# Shaping a minibinder against (R)-mandelonitrile lyase

The starting design is a 72-residue helical minibinder, and its target is (R)-mandelonitrile lyase from Pseudomonadota.

Target: MQDKQTLQVRPPEEQESFTGPEDYFTGSVTVKLLHSEQAPSRTSAGSVTFQPGARTAWHQHPLGQLLIVTQGKGWLQQEGGSKKLLLPGDSAWIPPHVKHWHGASEDQSMTHLAIQESQDATSVTWLEKVSDEDYQGQS

Starting design: NNEEPKLGMLAQIRIGHMRELVVREMRRLHPGPLSEEEQVAKVIEVARRMGYTREEVRAVAFAHMRHLAAHR

Folding the sequences together gives this model.
């Protein structure tokens, strides 16, 4: 009868938090680890809070990324496109290998869930940082 | 080479945070009166309060110490 895995519930206070490093982020960013990859599943999930003006570096994902906005106001931009507004309740799908960034607006924080899958033990390729000029660019 | 190894995104971010803590603390202590062993011990103490294991921190601290010795 036994051998089945049991479900896990992690209350918010037991979720590990850490600061986004300068190599991958500009400004103040806090990450809460919601789900670590557990084989055979390759899914991971975090809750990411950007303070005003904070953002990721440009990056891409081998199997894409799903963002779900839960609070605040932010931006999402792919290479060659305009900035798209992110508001609470929005979902954003970033396809595999699309170079993009996301972050908070200039005057409000933004929180989103980030859900991605790994391929060959990685789920991201980090690229250059987003300059203030690019961050402030056209929407 | 400075590229992160093959890890998932959240793991890379977590390790990056730990490395920043280690580097920052070691730069605060070096150069200074503490031995290398004493410096590593202080770095481990700070990082463990942030939830990192002794094993994780110790490996990074020794790698950074070797980097400082190479003057890079």
């Amino acid at each position: 009868m036994q051998d089945k895995q049991t479900l896990q519930v992690r209350p918010p206070e037991e979720q590990e938090s850490f600061t986004g490093p300068e190599d991958y982020f500009t400004g103040s960013v806090t990450v809460k680890l919601l789900h670590s990859e557990q084989a055979p599943s390759r899914t991971s999930a975090g809750s990411v809070t950007f303070q005003p003006g904070a953002r990721t570096a440009w990056h891409q994902h081998p199997l894409g990324q799903l963002l779900i906005v839960t609070q605040g106001k932010g931006w999402l931009q792919q290479e060659g496109g305009s900035k798209k507004l992110l508001l609470p309740g929005d979902s954003a799908w970033i396809p595999p290998h699309v170079k993009h960034w996301h972050g908070a607006s200039e005057d409000q924080s933004m929180t989103h869930l980030a859900i991605q899958e790994s391929q060959d033990a990685t789920s991201v390729t980090w690229l250059e940082k987003v300059s203030d000029e690019d961050y402030q660019g056209q929407s | 080479n400075n590229e992160e190894p093959k890890l998932g995104m959240l793991a890379q971010i977590r390790i990056g945070h730990m490395r920043e803590l280690v580097v920052r603390e070691m730069r605060r202590l070096h150069p200074g009166p503490l031995s290398e062993e004493e410096q590593v011990a202080k770095v481990i103490e700070v990082a463990r309060r942030m939830g990192y294991t002794r094993e994780e921190v110790r490996a990074v601290a020794f790698a950074h110490m070797r980097h400082l010795a190479a003057h890079r």

The binder lays its first helix across the target's strands and neighboring loops. Binder M9, L10 and I13 supply nonpolar packing, R14 forms a salt bridge with target E16, and the preceding loop hydrogen-bonds to target A121 and T122.

All structures and outcomes here are computed predictions, untested by experiment. Each design is built on, and compared with, the best so far, called the reference. Residues belong to the binder unless marked as the target's.

## M9→H + I13→W + H17→S

With M9→H + I13→W + H17→S, the binder is predicted to bind much less tightly. No reliable pose emerges. M9 had rested against target Q116, V124 and W126, and I13 against target F18, P21, F25 and W126. Polar histidine or bulky tryptophan may fit poorly there, though neither is tested alone.

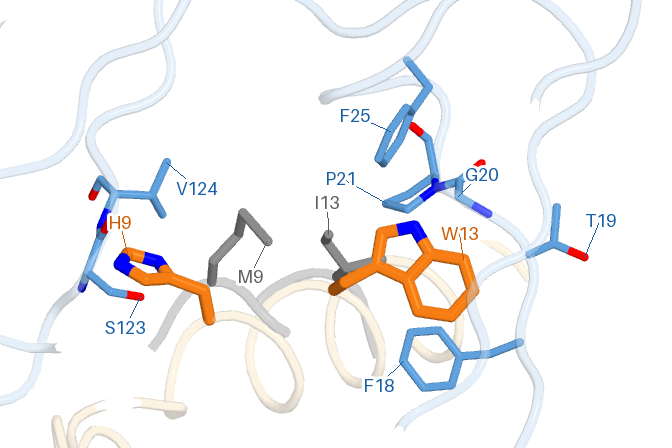
M9→H and I13→W overlaid on the earlier pose near target F18, F25 and V124, with old side chains gray, new ones orange and target residues blue. Here and below, any dashes link polar atoms that lie close in one sampled model; the text goes by what most predictions agree on, which may be fewer bonds.

## L10→F + M18→I

The modelled outcome of L10→F + M18→I is an improvement. Phenylalanine keeps leucine's contacts with target L33, S44, A45 and G46 and adds target V31 and Q116, plausibly covering this surface more fully. Position 18 makes no lasting contact, but its contribution cannot be separated. Both substitutions enter the reference.

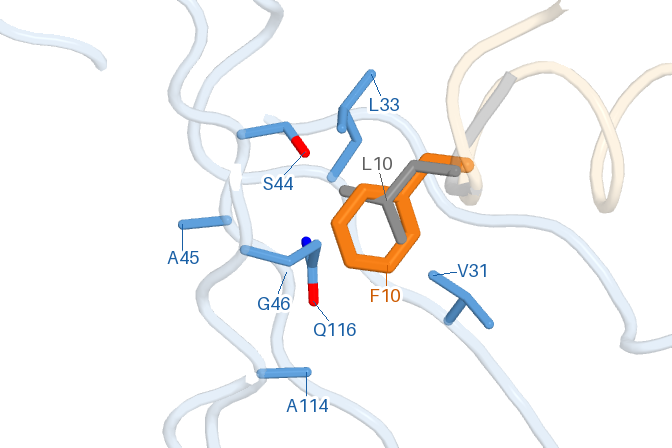
L10→F beside target V31, L33 and Q116.

## E4→Q + L7→I + E20→T

For E4→Q + L7→I + E20→T, the predicted consequence is a loss in binding. Q4 gains a hydrogen bond to the backbone of target W126, but position 7 loses its bond to target T122. T20 gives up glutamate's bond to the target E22 backbone and only grazes target P21.

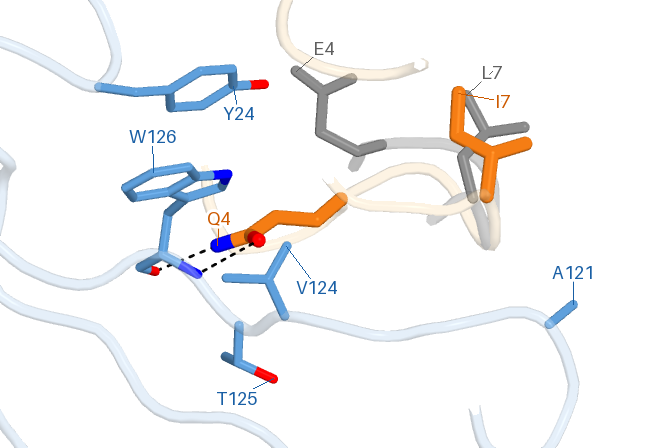
L7→I and E4→Q near target Y24, A121 and W126.

## G8→V + R14→F + E20→D

Carrying G8→V + R14→F + E20→D, the binder falls far below the reference in computed binding. The model cannot place it reliably. Valine adds bulk where glycine skimmed target A121 to S123, phenylalanine cannot form the salt bridge, and aspartate shortens position 20's reach. Any could contribute.

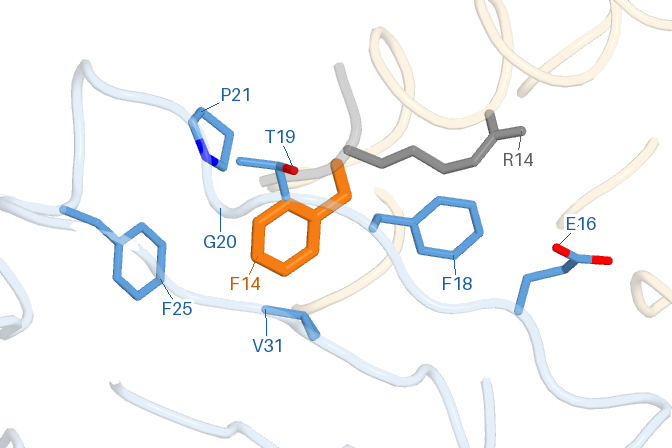
R14→F near target E16 and F18.

## R14→S

One would expect the R14→S design to bind more tightly than the reference. Serine loses the salt bridge but still touches target F18, while H67, in the third helix, gains packing and a hydrogen bond with target D23. A subtle repositioning may outweigh the lost charge pair. This becomes the reference.

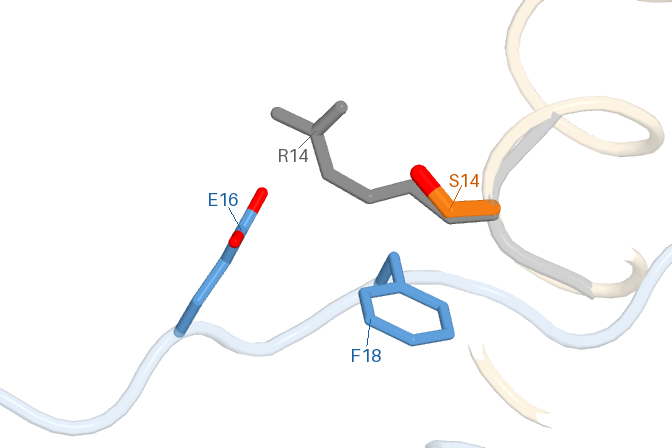
R14→S beside target E16 and F18.

## F10→N

With F10→N, predicted binding is far weaker. No dependable pose remains. Small, polar asparagine probably cannot replace the ring's packing against target V31 and L33.

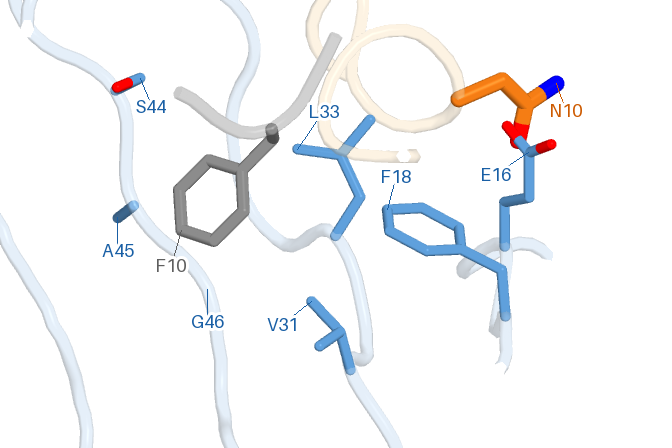
F10→N overlaid on the earlier pose near target V31, L33 and A45.

## K6→N + S14→K + R19→I

The computed outcome of K6→N + S14→K + R19→I is a decline. N6 adds a hydrogen bond to the target D120 backbone, and K14 restores the salt bridge. However, position 19 loses its faint touch on target D23, and H67 also leaves that residue.

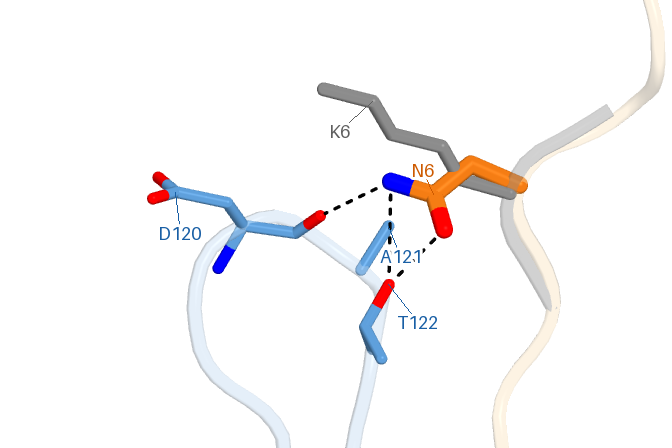
K6→N beside target D120, A121 and T122.

## Q12→F + S14→A + E20→Y

For Q12→F + S14→A + E20→Y, the predicted consequence is a large loss. The binder finds no convincing placement. Q12 had hydrogen-bonded to target T122 and W126, which a phenylalanine side chain cannot do, although the other substitutions may matter too.

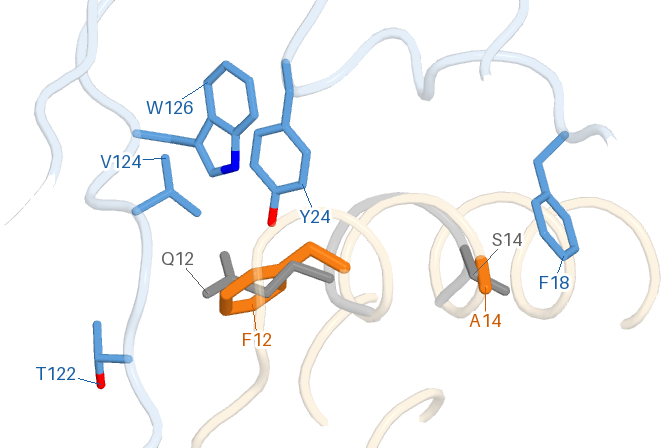
Q12→F and S14→A near target F18, T122 and W126.

## K6→H + M9→F + E20→Q

Carrying K6→H + M9→F + E20→Q, the binder underperforms the reference in modelled binding. H6 still meets target A121, F9 additionally reaches target H61, and Q20 removes the like-charge pairing with target E22. Yet L7 and Q12 both lose hydrogen bonds to target T122, which may outweigh those gains.

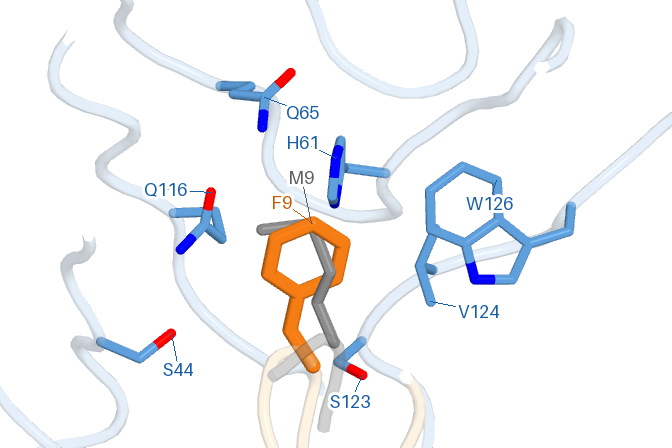
M9→F among target H61, Q116, V124 and W126.

## R19→M

One would expect the R19→M design to bind much more weakly. Arginine only brushed target D23, and methionine makes no lasting contact. Elsewhere, I13 gains packing while Q12, H17 and E20 lose contacts. Arginine's charge may help orient the helix beside this acidic loop.

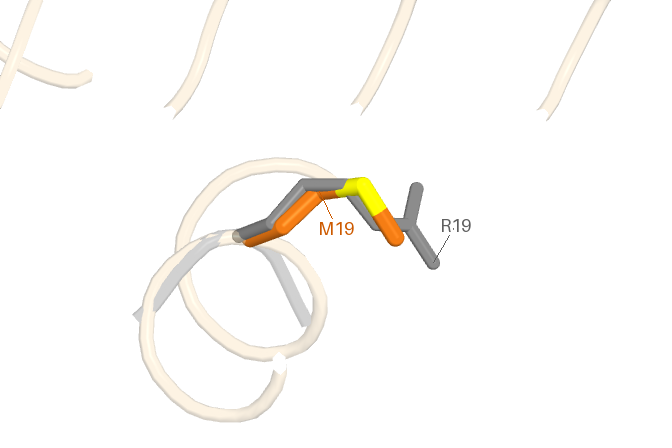
R19→M, with the old binder overlaid on the new pose and no target residue near enough to draw.

## F10→Y + I13→R + E20→P

With F10→Y + I13→R + E20→P, the binder is predicted to bind far less tightly. No trustworthy pose results. The substitutions bring a hydroxyl and a charge to largely nonpolar patches and put proline in the helix, all plausible liabilities.

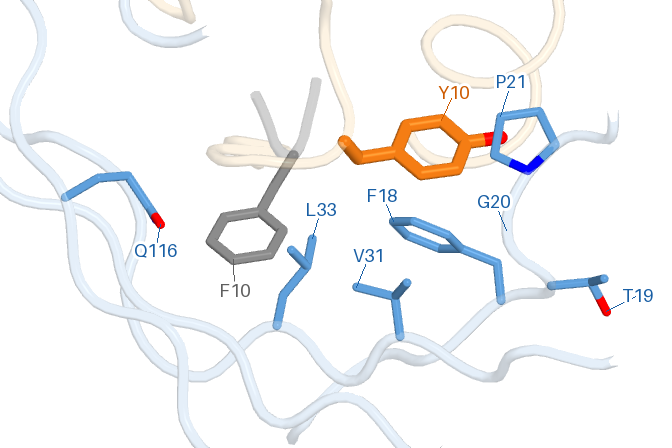
F10→Y near target V31, L33 and Q116.

## H17→Y + I44→L + H67→W

The modelled outcome of H17→Y + I44→L + H67→W is a steep decline. Y17 adds target F18 to its contact with target T19, and position 44 stays off the interface. W67 loses histidine's hydrogen bond and scarcely reaches target D23, a possible cause.

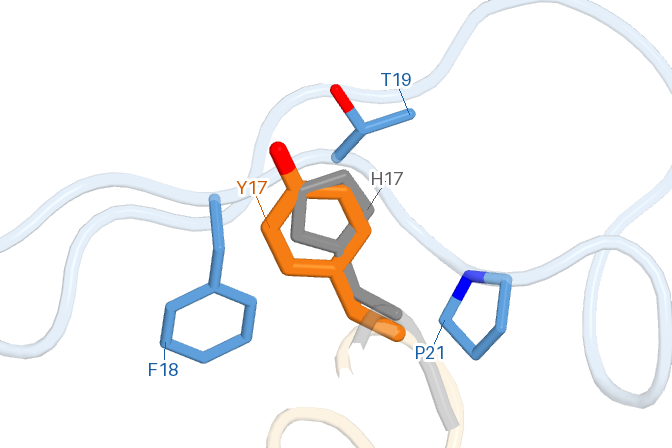
H17→Y beside target F18, T19 and P21.

## F10→D + H17→F

For F10→D + H17→F, the predicted consequence is a severe loss. The model settles on no clear pose. Burying aspartate's charge against target V31 and L33 is likely costly, and the effect of F17 cannot be read separately.

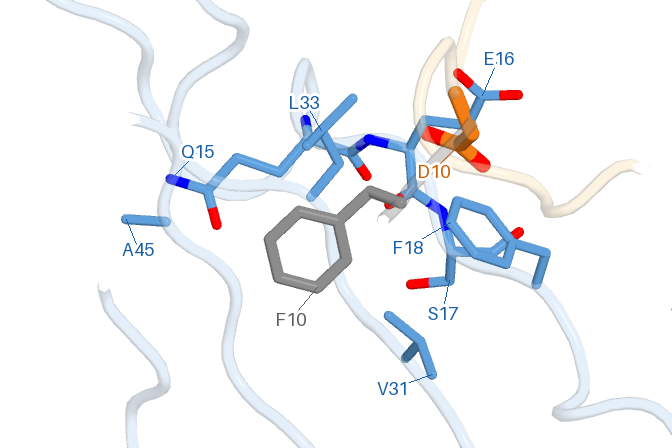
F10→D overlaid on the earlier pose near target V31, L33 and A45.

## S14→R + V22→I

Carrying S14→R + V22→I, the binder trails the reference in computed binding. The salt bridge with target E16 returns, as does L7's backbone bond to target A121, but H67 lets go of target D23. Position 22 has no stable contact either way. This largely reverses the earlier serine trade.

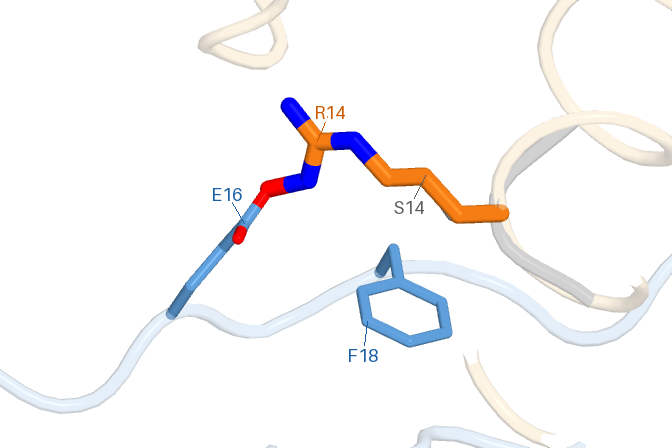
S14→R beside target E16 and F18.

## S14→R + H17→Y + L21→Q

One would expect the S14→R + H17→Y + L21→Q design to bind more tightly. This time the salt bridge and L7's bond return while H67 keeps hold of target D23. Y17 lies against target F18 and T19, and F10 trades target S44 for the nonpolar target V48 and A114. Position 21 remains off the interface. No substitution can take sole credit, and all three enter the reference.

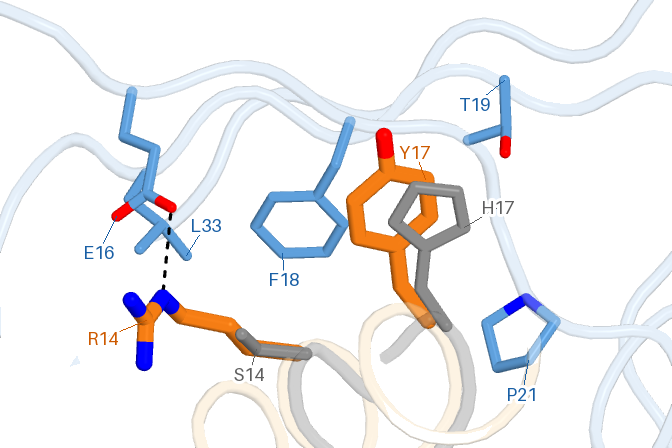
H17→Y and S14→R near target E16, F18 and T19.

## R14→D

With R14→D, the binder is predicted to bind much less tightly. Aspartate still touches target F18, but the salt bridge disappears and F10 slips away from target V48 and A114. Since neutral serine did well in an earlier background, repulsion from target E16 is a likelier explanation than the missing bridge alone.

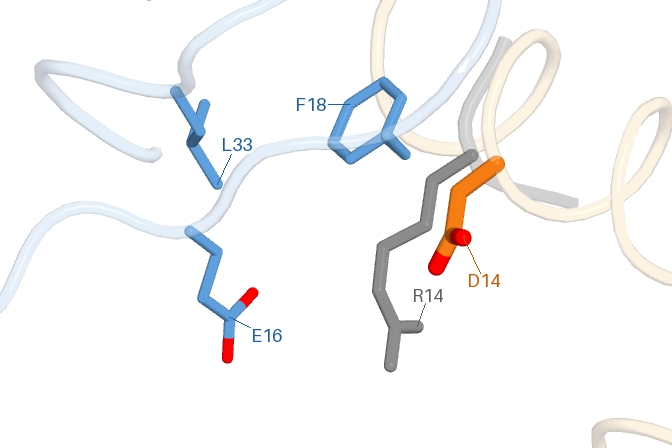
R14→D beside target E16 and F18.

## R19→V

The computed outcome of R19→V is a sharp decline. The glancing contact with target D23 vanishes, Q12 loses its bond to target W126, and F10 leaves target A114, despite some new packing elsewhere. The contacts do not fully explain so large an effect, but lost positive charge again fits.

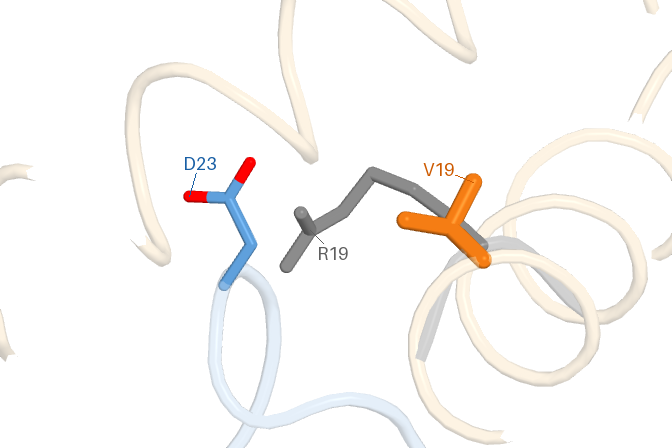
R19→V near target D23.

## The resulting design

The best design carries L10→F + H17→Y + M18→I + L21→Q, with arginine restored at position 14. It is predicted to bind far better than the starting design, with a confidently modelled interface.

Final design: NNEEPKLGMFAQIRIGYIREQVVREMRRLHPGPLSEEEQVAKVIEVARRMGYTREEVRAVAFAHMRHLAAHR

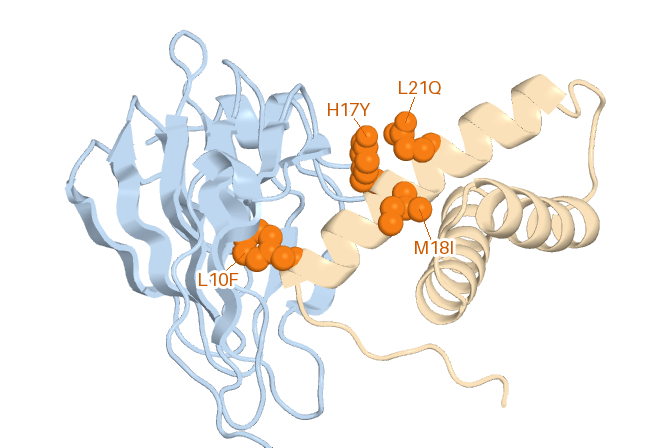
The whole final complex, with the target pale blue, the binder pale orange and side chains that differ from the start as orange spheres.

## What the target wants

The predictions favor a nonpolar core on the first helix: phenylalanine at 10 against target V31, L33, V48 and A114, methionine at 9 against target V124 and W126, and isoleucine at 13 against target F18, P21 and F25. Tyrosine at 17 extends this packing in the best design, though its benefit is never isolated.

Around that core, they favor keeping hydrogen bonds from L7's backbone to target A121 and T122, from Q12 to target T122 and W126, from E20 to the target E22 backbone, and from H67 to target D23. Position 14 can take serine or arginine, depending on its neighbors. Position 19 prefers arginine to every nonpolar replacement tried, despite minimal contact.

The predictions argue against small polar or charged residues at 10, negative charge at 14, and gaining a new contact at the expense of those with target T122 or D23.